User: The target is a cystatin-type domain of kininogen from Atlantic salmon, Salmo salar: VESEDLKDPLTYSITRFNADSDSSHHFILNSVGFATRQVVAGFRYRLMFDMRKSNCSKADHKELNDECHPDPDVELAHCNSTVDVAPWRHETAEANVECAPGPLD

The starting binder is an antibody Fv: VH: EVQLVQSGAEVKKPGESLKISCKGSGYNLIVSAIGWVRQMPGKGLEWMGDINQSKGQTYYSEKFKVQVTISADKSISTAYLQWSSLKASDTAMYYCARYIIFLSPQFDYWGQGTLVTVSS VL: DIVMTQTPLSLSVTPGQPASISCRSSQSLVDKKGKNLLHWYLQKPGQSPQLLIYEASKRDEGVPDRFSGSGSGTDFTLKISRVEAEDVGVYYCMQTRGNSFTFGQGTKVEIK

Where do they meet?

Expert: Binder residues take H: or L: for the heavy or light chain and are numbered sequentially along each; target residues have no prefix. All structures and outcomes here are computed rather than measured, with each effect resting on a model's assessment of the interface.

H:I30, H:V31 and the CDR-H3 tip cover a helix bearing D8, T11, Y12, T15 and R16. CDR-H2 and CDR-L3 meet a loop around R89, CDR-L1 reaches a strand at E94 and N96, and the base of CDR-H3 meets K62 and E63. This design is our first template, replaced whenever a mutant improves on it.

User: Which way does binding move with H:Q57->D and L:F101->W?

Expert: Neither way appreciably, by prediction, so the template stays. Position H:57, in CDR-H2, has no stable contact with either side chain, and the larger ring at L:101, in CDR-L3, still rests on R89. The pose shifts, bringing the heavy chain against H90 but breaking the L:K33 salt bridge to E94.

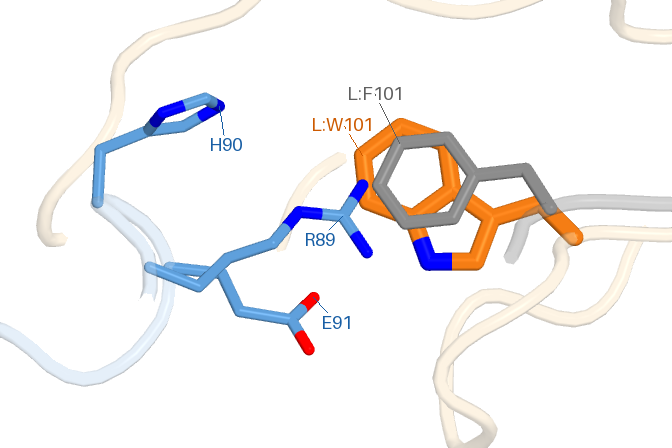
L:F101->W is shown near R89, H90 and E91, with the old side chain gray, the new one orange and target residues blue. These views use one predicted model apiece and draw its polar contacts as dashes; the discussion ignores those that don't recur across predictions.

User: Does L:N99->D cost us any binding?

Expert: Yes, predicted binding weakens, and we keep the asparagine. This CDR-L3 residue has a backbone hydrogen bond to R89 in the template. The mutant cannot be placed reliably, so its contacts offer no explanation.

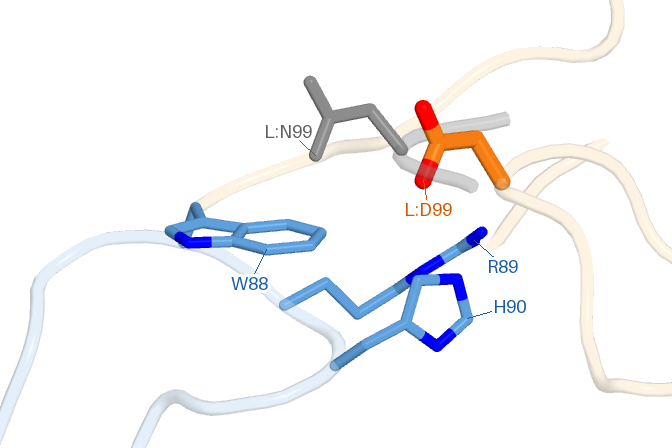
L:N99->D is shown beside W88, R89 and H90.

User: Judge H:Q57->K with L:R97->Y: does binding drop?

Expert: Yes, it is predicted to drop, so neither is kept. Neither original residue steadily touches the target, and the mutant's placement is too uncertain to reveal a cause.

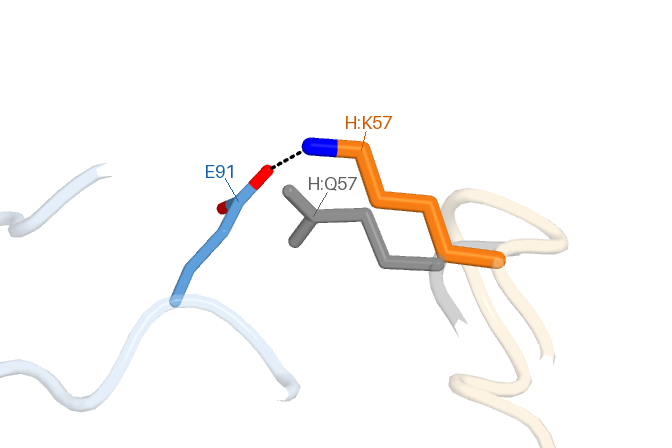
H:Q57->K is shown with E91.

User: What direction does binding take with H:Q57->D and H:F102->V?

Expert: Sharply upward in the prediction, making this the template. H:D57 only grazes P87. At the CDR-H3 tip, phenylalanine lay against Y12, T15, R16 and A93; valine keeps Y12 and T15, reaches A95 and has a backbone hydrogen bond to R16. H:D50 trades its R89 salt bridge for a hydrogen bond to H90, which also meets H:W47. The smaller side chain may seat better between helix and strand, though this pair does not isolate its effect.

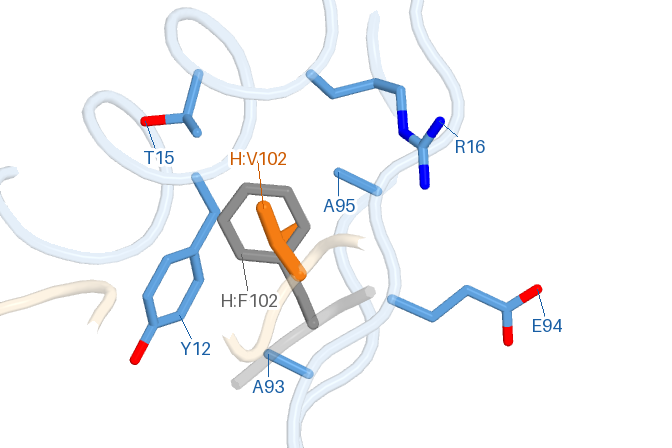
H:F102->V is shown among Y12, T15, R16, A93 and A95.

User: Is there a cost to H:P105->Y with L:N99->D?

Expert: No, modelled binding holds, and the template is unchanged. Tyrosine gives CDR-H3 a contact with E91 that proline lacked, while L:99 keeps its backbone hydrogen bond, now to H90. The L:K32 salt bridge to E94 goes. Aspartate hurt earlier, so its effect seems to depend on its surroundings.

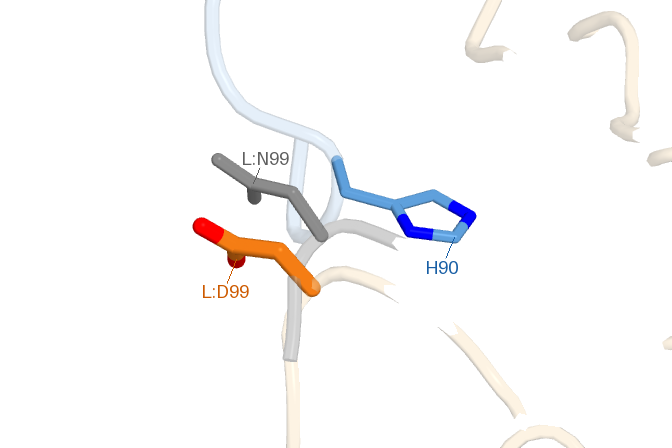
L:N99->D is shown next to H90.

User: Does binding fall with L:K33->R?

Expert: No, it is expected to hold steady, and the template keeps lysine. That CDR-L1 lysine pairs with E94 and hydrogen-bonds to N96. Arginine pairs with E91 instead and approaches the positive R16, apparently an even exchange overall.

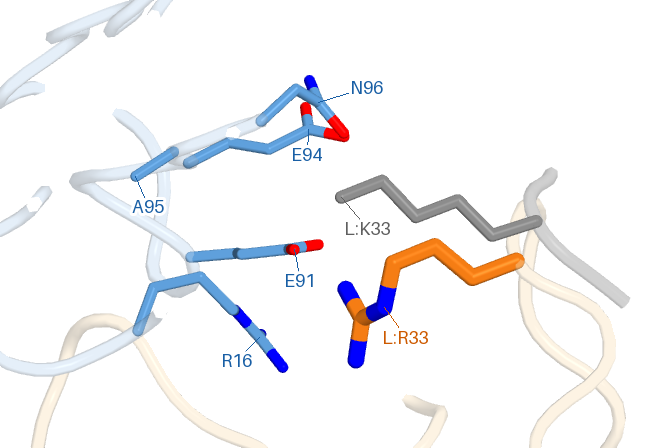
L:K33->R is shown with R16, E91, E94 and N96.

User: Which way do H:I30->T and L:F101->Y take binding?

Expert: Steeply downward, by prediction, so both are discarded. Isoleucine in CDR-H1 spans K7, D8, T11 and Y12, whereas the smaller, polar threonine reaches only T11. Tyrosine at L:101 keeps the ring against H90 and adds a hydrogen bond, while H:Y99 loses its own to that residue. Reduced helix coverage is a plausible cause, but either change could contribute.

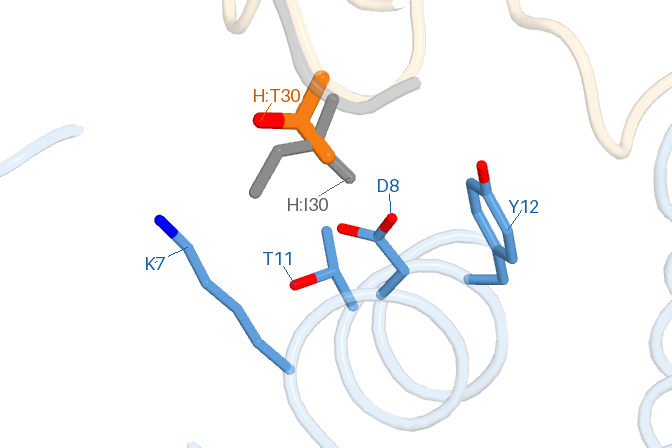
H:I30->T is shown against K7, D8, T11 and Y12.

User: Do H:D50->L and L:F101->L cost us anything?

Expert: Yes, computed binding declines, and the template stands. Leucine at H:50, in CDR-H2, touches H90 but cannot supply aspartate's hydrogen bond. Leucine at L:101 scarcely reaches the histidine that phenylalanine lay against, and H:W47 loses it too. This suggests that H90 prefers polar and aromatic neighbours to aliphatic ones.

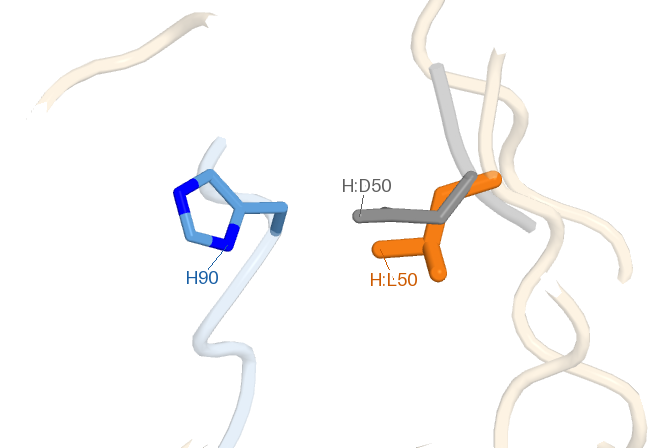
H:D50->L is shown beside H90.

User: Judge H:K55->N with H:L103->Q: does binding drop?

Expert: Yes, it drops heavily in the model, so neither carries forward. Neutral asparagine gives up the CDR-H2 salt bridge to D8 and merely brushes P87. In CDR-H3, leucine's packing against R16 and A19 gives way to glancing contacts from glutamine. Both changes plausibly loosen the hold on the helix.

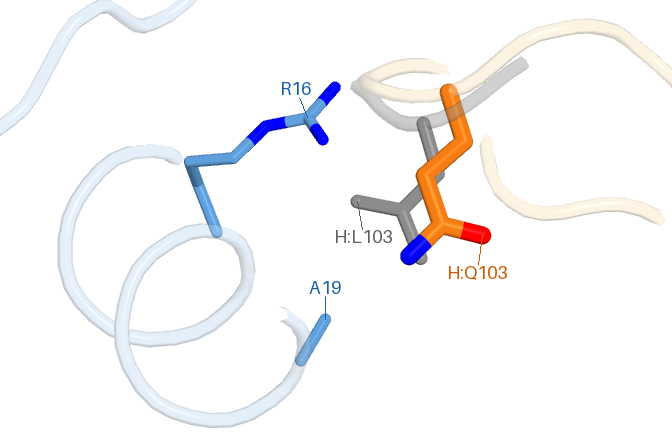
H:L103->Q is shown with R16 and A19.

User: Where does binding go with H:D50->Y and H:Y59->Q?

Expert: Downward, as predicted for this pair, leaving the template in place. Tyrosine at H:50 hydrogen-bonds to the H90 backbone but loses aspartate's packing. H:Y59 bonded to the backbone of P87 and R89 and lay across R89, H90 and T92; glutamine only skims the loop. Moving the aromatic bulk within CDR-H2 seems to spoil the fit.

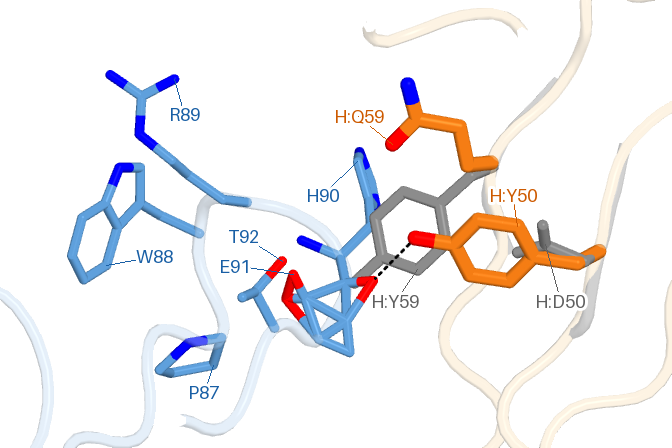
H:Y59->Q and H:D50->Y are shown along target residues P87 to T92.

User: Do we give up any binding with H:S54->H?

Expert: No, predicted binding holds, though without a gain we keep serine. Histidine hydrogen-bonds to D8 from a CDR-H2 position that had no regular partner, while H:I101 loses Y12. An added hydrogen bond need not improve the whole interface.

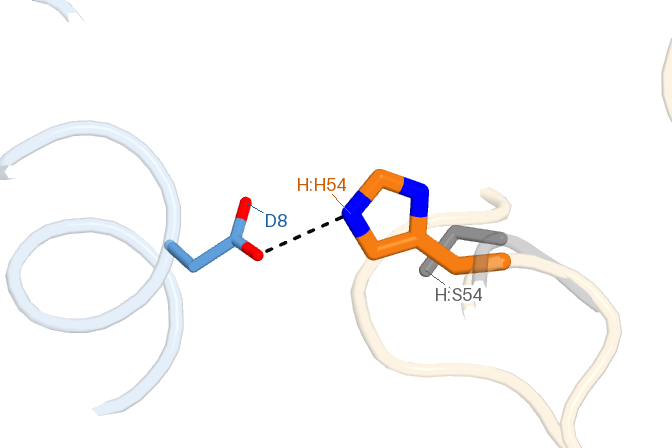
H:S54->H is shown near D8.

User: Does binding drop when L:K33->R and L:F101->W come together?

Expert: No, it climbs slightly in the prediction, and this becomes the template. Arginine sits near R16 and loses lysine's links to E94 and N96. Tryptophan retains the packing on H90 and adds a hydrogen bond. Arginine alone made little difference on the same template, which points to tryptophan or to the combination.

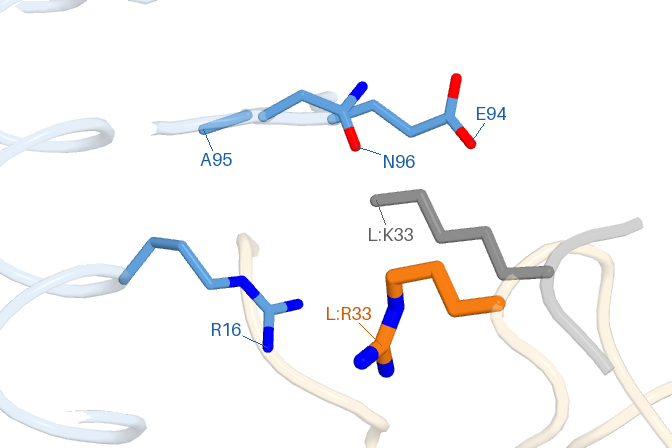
L:K33->R is shown among R16, E94, A95 and N96.

User: What is the direction for H:D57->Y?

Expert: Slightly upward for modelled binding, so tyrosine joins the template. Aspartate hardly reached P87, whereas tyrosine lies against both P87 and T92. Its broad ring probably suits this part of the loop better than a short, charged side chain.

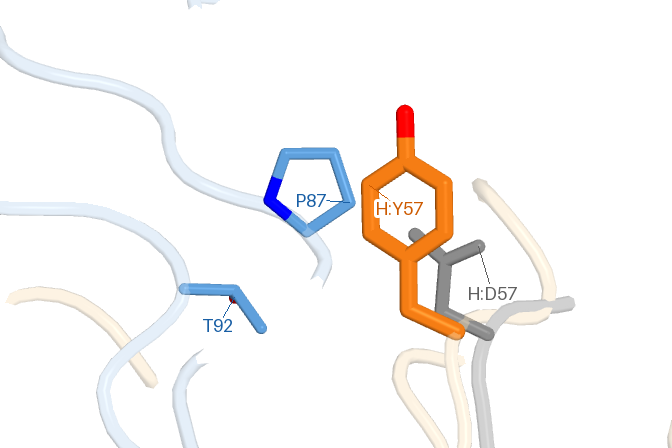
H:D57->Y is shown with P87 and T92.

User: Is any binding lost with H:N28->R and H:I101->S?

Expert: Yes, a loss is predicted, and neither is adopted. In CDR-H1, asparagine only grazed T11, while arginine hydrogen-bonds to T15 and the L64 backbone. Position H:101 goes from light contact with T92 and A93 to A93 alone. H:I30, H:V31 and H:V102 each lose some packing, so perhaps arginine displaces the loops or serine supports CDR-H3 less well.

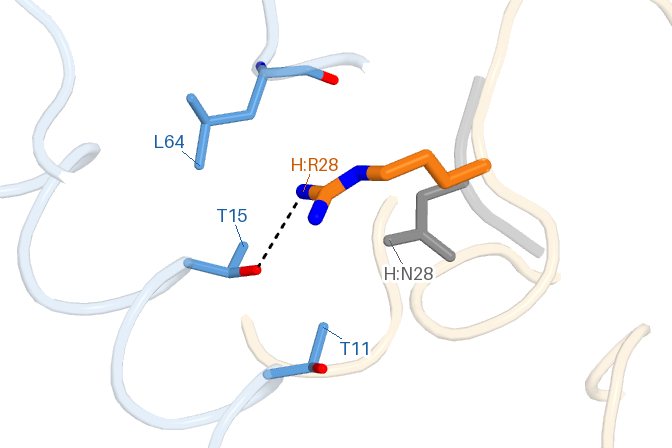
H:N28->R is shown near T11, T15 and L64.

User: Judge H:V102->P with L:W101->F: does binding fall?

Expert: Yes, computed binding falls a long way, and the template stays. Proline keeps valine's helix contacts but loses E94 and A95 on the strand. Phenylalanine, like tryptophan, rests on H90, though with a smaller ring. H:I30 also leaves Y12 and H:Y57 leaves T92, suggesting a wider loosening.

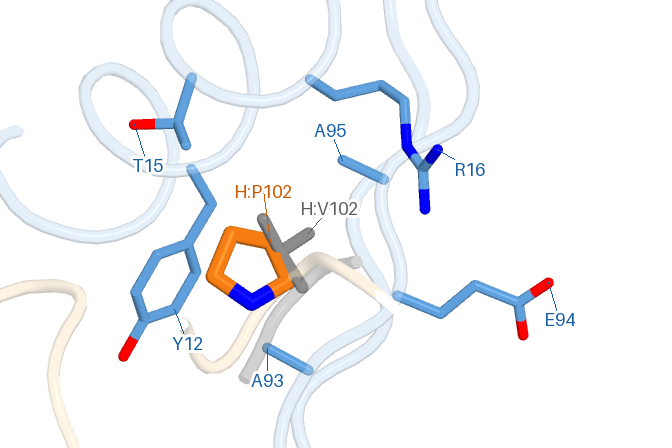
H:V102->P is shown with Y12, T15, R16, E94 and A95.

User: Which way does binding go with H:K55->Y and H:Y99->L?

Expert: Far downward in the model, so both are set aside. Tyrosine replaces the D8 salt bridge with hydrogen bonds to D8 and Y12 and contact with P87. Leucine at H:99, in CDR-H3, loses a faint touch on H90. The binder shifts and H:I30 comes off D8, T11 and Y12, which may outweigh the new contacts.

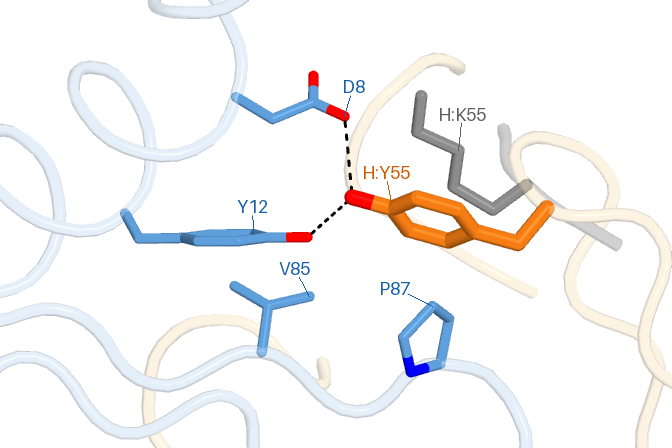
H:K55->Y is shown among D8, Y12, V85 and P87.

User: Do L:R33->K and L:N99->S carry a cost?

Expert: No, binding is expected to hold, and the template remains. In this template's structure, arginine reaches E94 and the A95 backbone while lying against R16. Lysine also pairs with E94, but hydrogen-bonds to N96. Serine preserves the H90 bond, as suits an interaction made through the backbone.

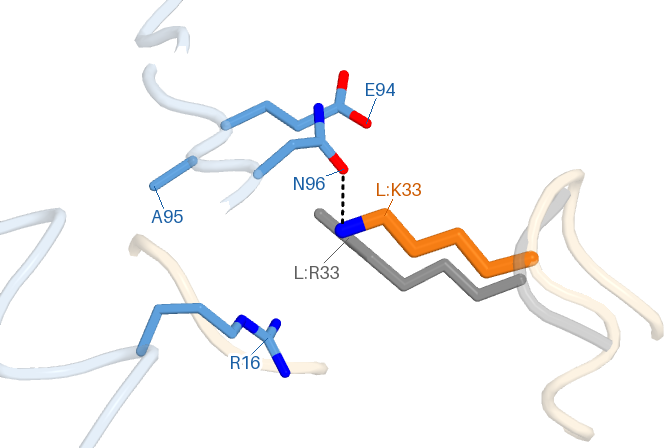
L:R33->K is shown beside R16, E94, A95 and N96.

User: Does binding drop with H:K55->F and H:V102->F?

Expert: Yes, a large drop is predicted, so we keep neither. At H:55, phenylalanine touches Y12, V85, P87 and T92 but cannot form the D8 salt bridge. At H:102, the ring stays on the helix and meets A93 in place of E94 and A95. Lost charge pairing and excess bulk could both contribute.

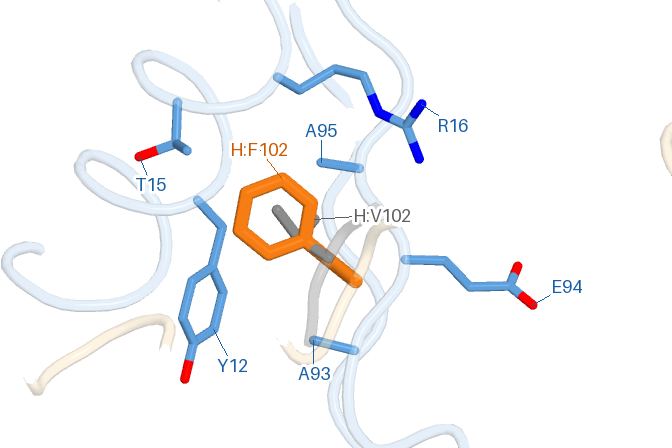
H:V102->F is shown with Y12, T15, R16 and A93 to A95.

User: And which direction for H:V102->P alone?

Expert: Downward for predicted binding, so valine stays. Proline again keeps Y12, T15 and the backbone bond to R16 while losing E94 and A95. Its constrained ring may keep the tip from spanning helix and strand. The decline is milder than with L:W101->F included, which suggests that tryptophan helps.

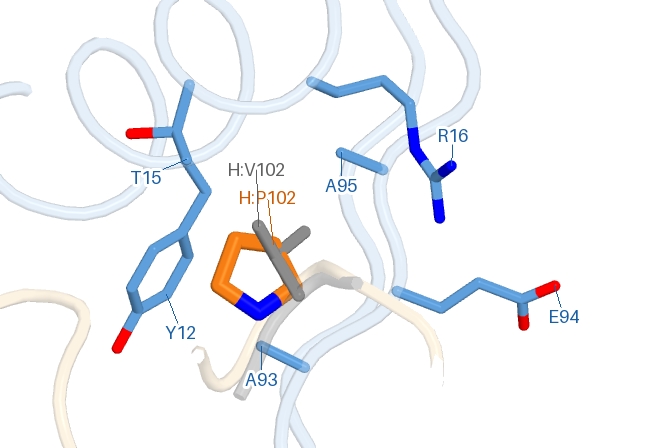
H:V102->P is shown amid Y12, T15, R16, E94 and A95.

User: Which design comes out best overall?

Expert: The best is the current template: VH: EVQLVQSGAEVKKPGESLKISCKGSGYNLIVSAIGWVRQMPGKGLEWMGDINQSKGYTYYSEKFKVQVTISADKSISTAYLQWSSLKASDTAMYYCARYIIVLSPQFDYWGQGTLVTVSS VL: DIVMTQTPLSLSVTPGQPASISCRSSQSLVDKRGKNLLHWYLQKPGQSPQLLIYEASKRDEGVPDRFSGSGSGTDFTLKISRVEAEDVGVYYCMQTRGNSWTFGQGTKVEIK

It carries H:Q57->Y, H:F102->V, L:K33->R and L:F101->W. It is predicted to bind far better than the start, with moderate confidence in the modelled interface.

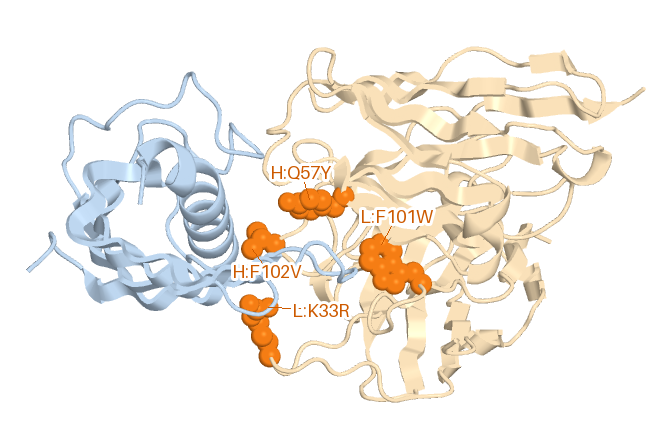
The whole final complex is shown with the target pale blue, the binder pale orange and side chains that differ from the start as orange spheres.

User: What does this target want from a binder?

Expert: The predictions favor a compact, branched hydrophobic residue at H:102, with valine touching both helix and strand. Along the helix, they favor nonpolar side chains at H:30 and H:103 and a positive charge at H:55 facing D8, although that evidence comes from paired changes. Around H90, they favor aspartate at H:50 and aromatic rings at H:59 and L:101, with tryptophan apparently best at the latter. Tyrosine at H:57 adds a little against P87 and T92, while L:33 accepts either lysine or arginine.

They argue against proline at H:102 and, less directly, phenylalanine there. Other things to avoid are polar replacements for the helix-packing residues, removal of the H:K55 charge, and stripping the rings from around H90. New contacts tend to bring no predicted benefit when the existing hold on the helix slips.